# A minibinder for the CRAL-TRIO domain of SFH13

The target was the CRAL-TRIO domain of the Arabidopsis thaliana phosphatidylinositol/phosphatidylcholine transfer protein SFH13.

Target sequence: ELEEVLQYYPQGYHGVDKEGRPVYIERLGKAHPSKLMRITTIDRYLKYHVQEFERALQEKFPACSIAAKRRICSTTTILDVQGLGIKNFTPTAANLVAAMSKIDNSYYPETLHRMYIVNAGTGFKKMLWPAAQKFLDAKTIAKIHVLEPKSLFKLHEVIDSSQLPEFLGGSCSCFG

Starting binder sequence: GLSKKQRKAIRKLVKELKQTAKVFGPPVEELRKSGRSKYLLVKNAIMYVMTKSFIKMLEDMLAA

The two are predicted to dock like this:
């Protein structure tokens, strides 16, 4: 069941950045919310979301802190927007994201250190990202780096290629 | 141009996307006001503006 869930909504922790932070990866364009809701429910997926977040807080951050020999309580996050199109913007998808937002907003601390939005086309970078910034403050905008496909190599400045999956230009094969 | 079948399909998509936009709007405002999850705020803001952009694109196609 979990393998099918990740097939239809690929996201998870994979590797660490050069400063020891866990790297969180979400492939928005590969998400299939309608197929996901045929094999699970919103309630069951939200329970999984909570479990994954609790595991990160209770296990992953402490382990990273021990390895880095300093306190690690934040993530470097990659949002892969390759393939993101109209098919990803259904009411089903919106309801799932809204439900997760309510839980995170109610119960969980901010964990974002830095975000890379990757495989962003020129239209995304020149038009969509500026429009989205209207909802964000300067501190949040400073955390966000939009990378066009030709600039994907810039991930290697902060995350060693051995810590990145192949679809992000790395050498690790463990993210599906 | 667009065929009658294609126009019908596009109008159906526009209707569905407008419902999607109605669902994304409140979370963006709630997250913006609370300040608790920057990850989800950014993600929801992106999804919201993309939804509106798709609606405009499709409406422009129908008007042509």
């Amino acid at each position: 069941e979990l393998e099918e869930v990740l097939q239809y909504y690929p996201q998870g922790y994979h590797g660490v950045d050069k400063e020891g932070r866990p790297v969180y990866i979400e492939r928005l364009g590969k998400a299939h919310p309608s197929k996901l809701m045929r094999i699970t429910t919103i309630d069951r997926y939200l329970k999984y979301h909570v479990q994954e977040f609790e595991r990160a807080l209770q296990e992953k951050f402490p382990a990273c802190s021990i390895a880095a020999k300093r306190r690690i309580c934040s993530t470097t996050t990659i949002l892969d927007v390759q393939g993101l199109g109209i098919k990803n913007f259904t009411p089903t998808a919106a309801n799932l994201v809204a439900a997760m937002s309510k839980i995170d907003n109610s119960y969980y601390p901010e964990t974002l250190h830095r975000m890379y939005i990757v495989n962003a086309g020129t239209g995304f970078k020149k038009m969509l990202w500026p429009a989205a910034q209207k909802f964000l403050d300067a501190k949040t905008i400073a955390k966000i780096h939009v990378l066009e496909p030709k600039s994907l190599f810039k991930l290697h400045e902060v995350i060693d290629s051995s810590q990145l999956p192949e679809f992000l230009g790395g050498s690790c094969s463990c993210f599906g | 141009g667009l065929s009658k079948k294609q126009r019908k399909a596009i109008r159906k998509l526009v209707k569905e996307l407008k419902q999607t936009a109605k669902v994304f709007g409140p979370p963006v405002e709630e997250l913006r006001k609370s300040g608790r999850s920057k990850y989800l705020l950014v993600k929801n803001a992106i999804m919201y503006v993309m939804t509106k952009s798709f609606i405009k694109m499709l409406e422009d196609m129908l008007a042509a």

All structures and outcomes here were predicted rather than measured, and real binding may differ.

1. Changing binder phenylalanine 24 to leucine was predicted to improve binding and gave the new running best. In the binder's first helix, the ring had touched target Ala94 and Val97, whereas leucine reached only Ala94. Binder Met47 gained contact with target Leu28 and Val97, so the smaller residue may have let its neighbours settle closer.

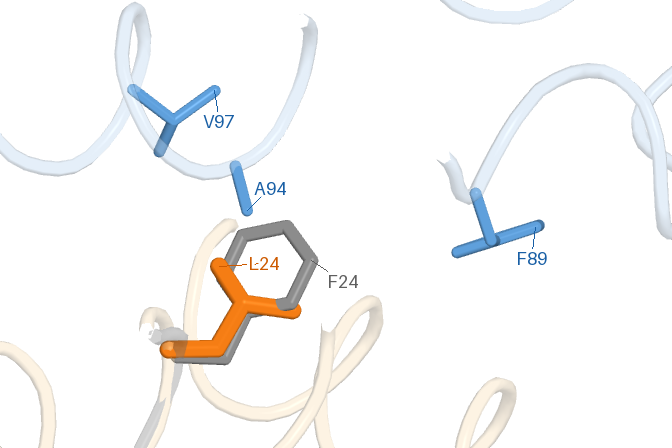
Phenylalanine 24 to leucine, with the old side chain gray, the new one orange, and target Phe89, Ala94 and Val97 blue. In every panel, a dashed line is a polar contact in that particular model; only those that persist from model to model count as bonds in the text.

2. Substituting valine 42 to threonine, in the binder's second helix, left predicted binding about the same and was not kept. Threonine lost target Leu136 but still met Met115, Trp129 and Ile144. Its valine-like branching probably made the hydroxyl tolerable in this nonpolar patch.

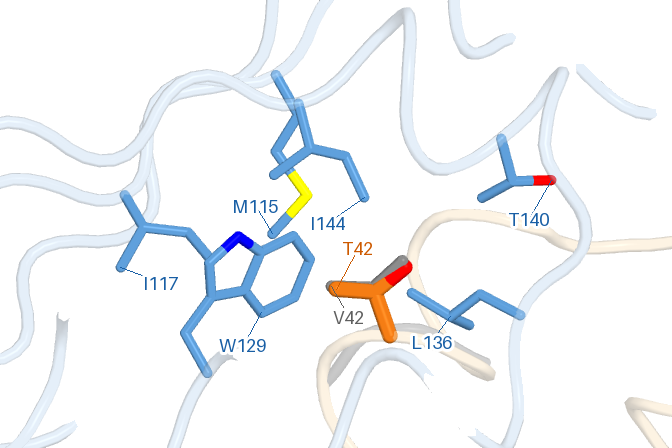
Valine 42 to threonine, among target Met115, Trp129, Leu136 and Ile144.

3. Predicted binding held level when first-helix glutamate 16 went to arginine, and the running best stood. Arginine kept the contact with target Pro91, added Thr90 and hydrogen-bonded to the Ile86 backbone. Binder Met47 meanwhile left target Leu28, perhaps offsetting these gains.

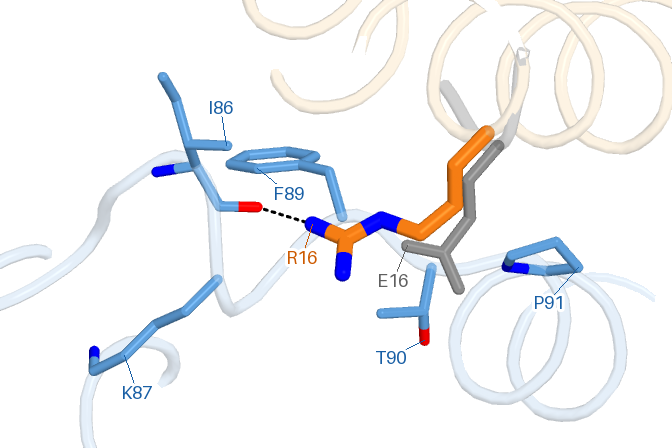
Glutamate 16 to arginine, near target Ile86, Thr90 and Pro91.

4. Together, binder serine 34 to threonine and methionine 50 to phenylalanine were predicted to impair binding and were dropped. Position 34, ending the first helix, still hydrogen-bonded to target Asn105, and position 50, in the second, still lay against target Leu84, Phe89, Phe124 and Leu128. Binder Lys38 lost its salt bridge to target Asp137. This round alone could not separate the two substitutions.

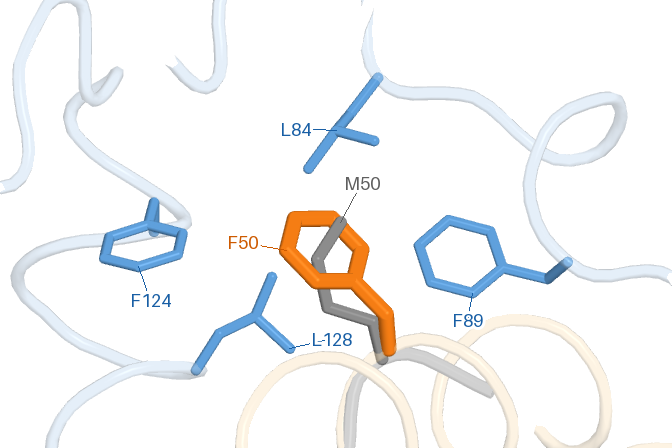
Methionine 50 to phenylalanine, among target Leu84, Phe89, Phe124 and Leu128.

5. Serine 53 to tyrosine, in the binder's second helix, made no appreciable difference to predicted binding and was set aside. Serine had only grazed target Leu128, while the ring rested on both Met127 and Leu128. First-helix contacts with target Pro91 and Ile86 disappeared, possibly cancelling the benefit.

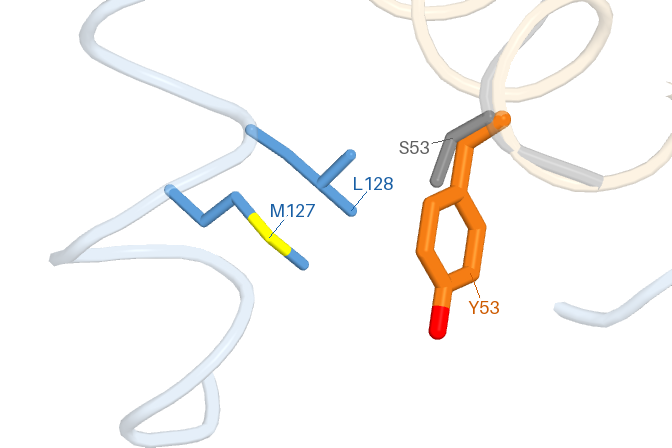
Serine 53 to tyrosine, beside target Met127 and Leu128.

6. Predicted binding was stronger with binder tyrosine 39 to arginine and leucine 40 to alanine, both of which joined the running best. Early in the second helix, tyrosine had touched target Tyr24, Thr77 and Met115 and hydrogen-bonded to Glu26; arginine instead formed a salt bridge with target Asp104. Leucine had pressed against target Ser101 and Asp104, while alanine met only Ser101. Either the charge pair or the removal of greasy bulk beside a carboxylate could have helped.

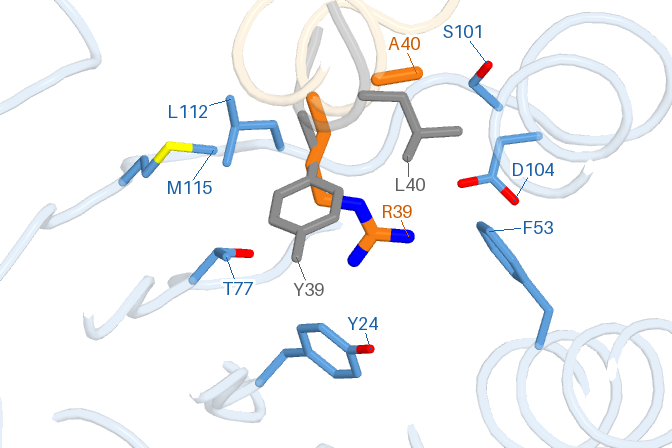
Tyrosine 39 to arginine and leucine 40 to alanine, with target Tyr24, Thr77, Ser101, Asp104 and Met115.

7. Reverting binder arginine 39 to tyrosine left predicted binding essentially unchanged, so arginine stayed. Tyrosine gave up the bridge to target Asp104 and recovered Glu26, Thr77 and Met115. Since either residue served alongside binder Ala40, the previous gain probably came from shrinking position 40.

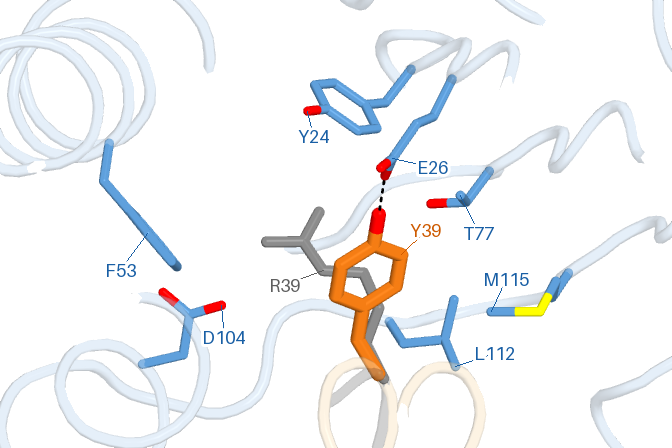
Arginine 39 to tyrosine, near target Glu26, Thr77, Asp104 and Met115.

8. Binder threonine 20 to valine, threonine 51 to serine and leucine 58 to tyrosine were jointly predicted to improve binding slightly, and all were carried forward. In the first helix, valine gave up a hydrogen bond to the target Phe89 backbone but extended its packing from Phe89 and Thr90 to Pro91 and Ala94. In the second, serine settled against target Phe89, which threonine had scarcely reached, and tyrosine kept leucine's contact with target Ile86. A closer fit may have helped, though no single substitution could be credited.

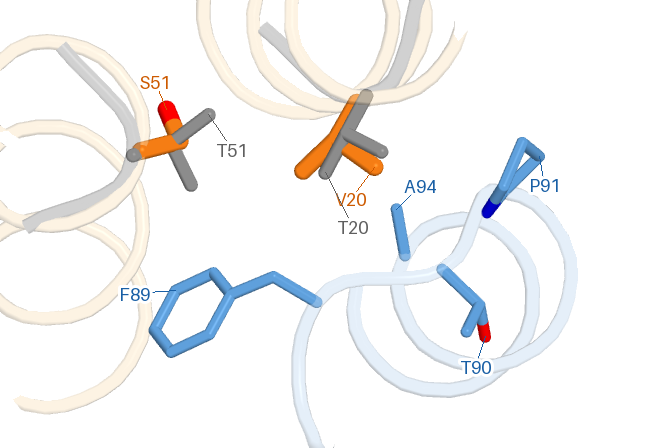
Threonine 20 to valine and threonine 51 to serine, around target Phe89, Thr90, Pro91 and Ala94.

9. With binder leucine 24 changed to tyrosine, predicted binding was slightly weaker, and leucine remained. Both residues touched target Ala94 and Val97 in this background, but binder Pro27 lost target Ala98. As in the first round, an aromatic ring seemed too bulky here.

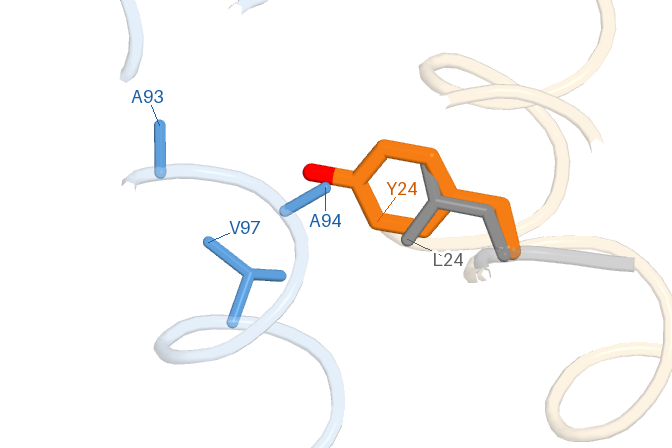
Leucine 24 to tyrosine, beside target Ala93, Ala94 and Val97.

10. Combining binder arginine 36 to lysine, lysine 38 to asparagine and valine 49 to tyrosine had little effect on predicted binding, and none was kept. Loop position 36 lost its hydrogen bonds to the target backbone. In the second helix, position 38 exchanged a network involving target Glu110, Asp137 and Thr140 for contact with Asp104, while position 49 kept target Ala132 and Phe135 but lost Leu128 and Ala131. New hydrogen bonds, including one from binder Glu30 to target Asn105, may have compensated.

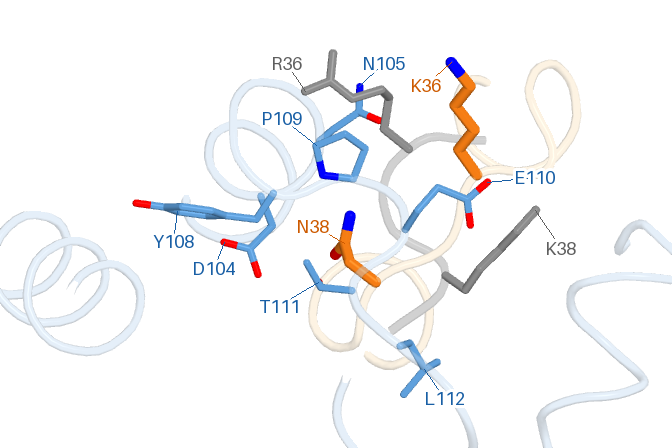
Lysine 38 to asparagine and arginine 36 to lysine, near target Asp104, Tyr108 and Glu110.

11. Binder serine 51 to isoleucine was predicted to impair binding and was discarded. Either side chain met target Phe89, but with isoleucine, binder Gln19, Val20 and Ala40 parted from target Pro91, Ala94 and Ser101, respectively. The larger, branched residue may have nudged the helices out of position.

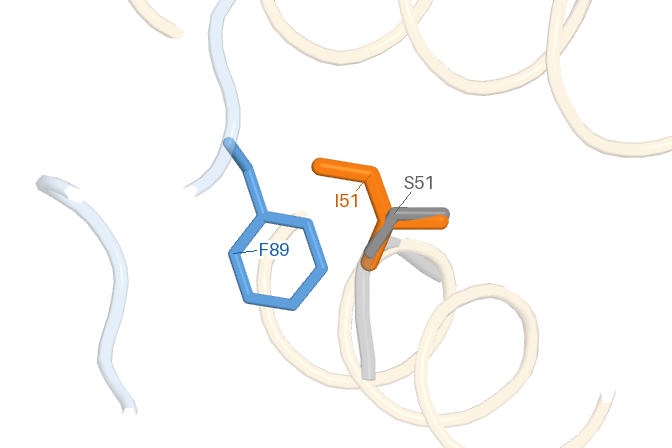
Serine 51 to isoleucine, against target Phe89.

12. On its own, binder arginine 36 to lysine was neutral for predicted binding, and the running best stood. The hydrogen bond to the target Tyr108 backbone vanished, while the main-chain bond to target Glu110 survived. Arginine's guanidinium group therefore appeared dispensable in this loop.

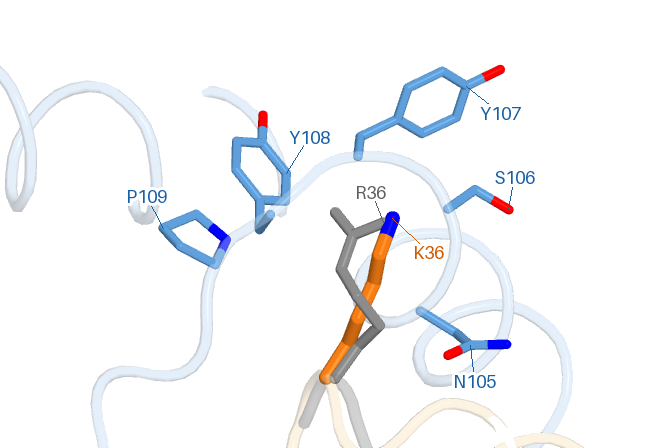
Arginine 36 to lysine, alongside target Asn105, Ser106, Tyr108 and Pro109.

13. Predicted binding became slightly weaker with binder leucine 13 to threonine, phenylalanine 54 to leucine and tyrosine 58 to leucine, so none was retained. In the first helix, threonine hardly reached target Ile86, where leucine had rested. In the second, position 54 lost target Gly85 but kept Ile86 and Phe89, and position 58 still met Ile86. Thinner nonpolar cover over this patch was a plausible shared cause.

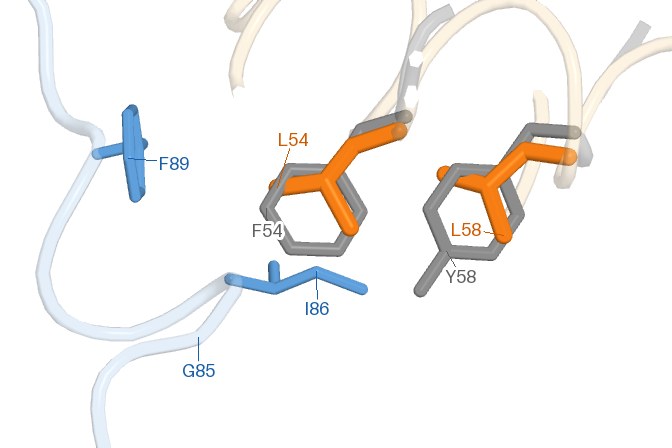
Phenylalanine 54 to leucine and tyrosine 58 to leucine, with target Gly85, Ile86 and Phe89.

14. Binder arginine 39 to glutamine with valine 42 to threonine scarcely moved predicted binding and was not adopted. Arginine by then lay against target Tyr24, Thr77 and Met115, without its salt bridge. Glutamine hydrogen-bonded to Thr77 and touched Leu112 and Met115, while threonine again lost target Leu136. Position 39 apparently needed no positive charge.

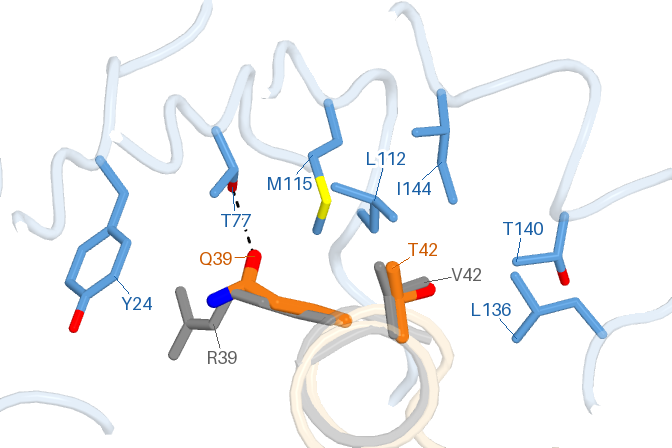
Arginine 39 to glutamine and valine 42 to threonine, among target Tyr24, Thr77, Met115 and Leu136.

15. Tried alone, binder serine 34 to threonine left predicted binding much as it was, and serine stayed. Both hydroxyls hydrogen-bonded to target Asn105. Although the background had changed, this pointed to binder Phe50 as the liability in round 4, perhaps because a rigid ring fitted less readily than flexible methionine.

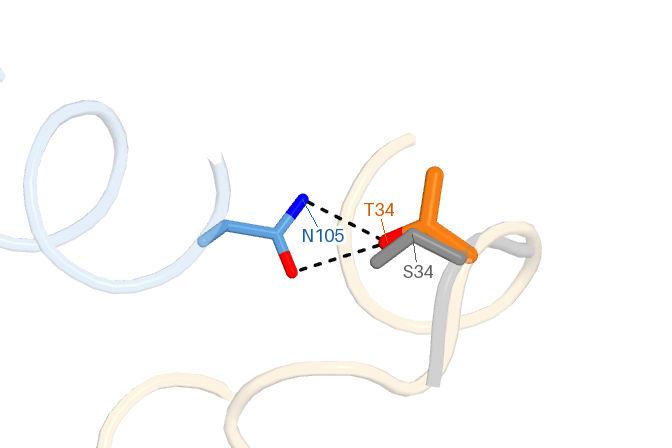
Serine 34 to threonine, beside target Asn105.

16. Changing proline 27 to methionine, in the binder's first helix, was predicted to improve binding and gave the new running best. Proline had touched only target Ala98, whereas methionine also reached Ser101 and Lys102, and binder Glu30 gained a salt bridge to that lysine. Both the longer side chain and the removal of a helix-distorting proline may have contributed.

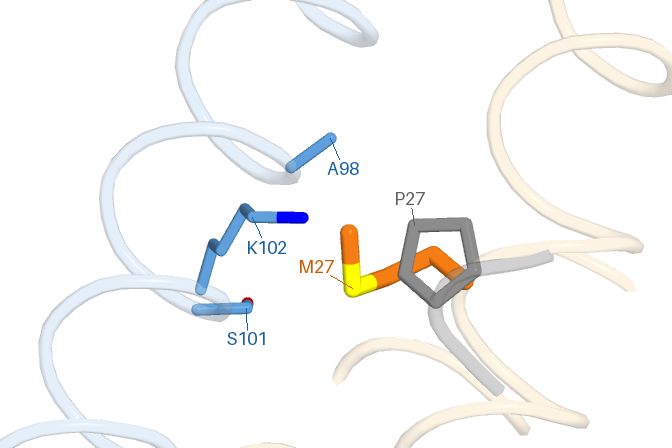
Proline 27 to methionine, with target Ala98, Ser101 and Lys102.

The design from round 16 was the overall best, with a confidently modelled interface and far stronger predicted binding than the start. Its new residues were Val20, Leu24, Met27, Arg39, Ala40, Ser51 and Tyr58.

Final binder sequence: GLSKKQRKAIRKLVKELKQVAKVLGPMVEELRKSGRSKRALVKNAIMYVMSKSFIKMYEDMLAA

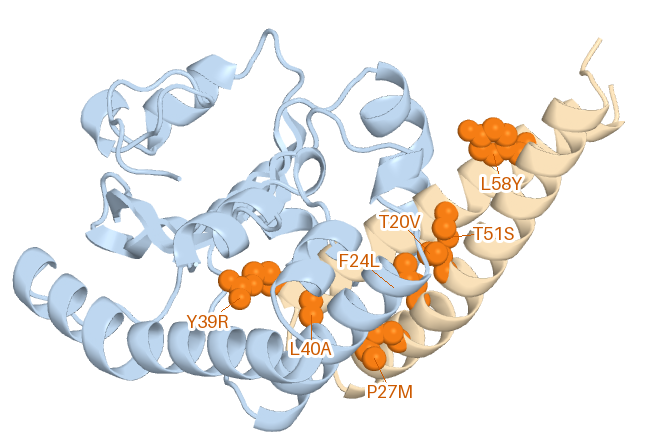
The final complex, with the target pale blue, the binder pale orange and side chains that differ from the start as orange spheres.

The predictions favored two helices presenting a broad nonpolar face. Binder Leu13, Leu17, Val20, Met47, Met50, Phe54 and Tyr58 covered the region around target Ile86 and Phe89. Binder Val42, Ile46, Tyr48 and Val49 met the hydrophobic stretch from target Phe124 to Leu136. Polar links joined binder Ser34 to target Asn105, binder Lys43 to target Tyr9 and Glu26, and binder Asn44 to target Ser101, though positions 43 and 44 were never varied.

On the binder, the predictions preferred a medium aliphatic residue at 24, methionine over proline at 27, small residues at 40 and 51, and probably a flexible one at 50. Positions 16, 34, 36, 39, 42 and 53 tolerated the alternatives tried, and added contacts alone did not ensure a gain. The predictions argued against rings at 24 and probably 50, greasy bulk at 40 or 51, and jointly trimming the side chains over target Ile86.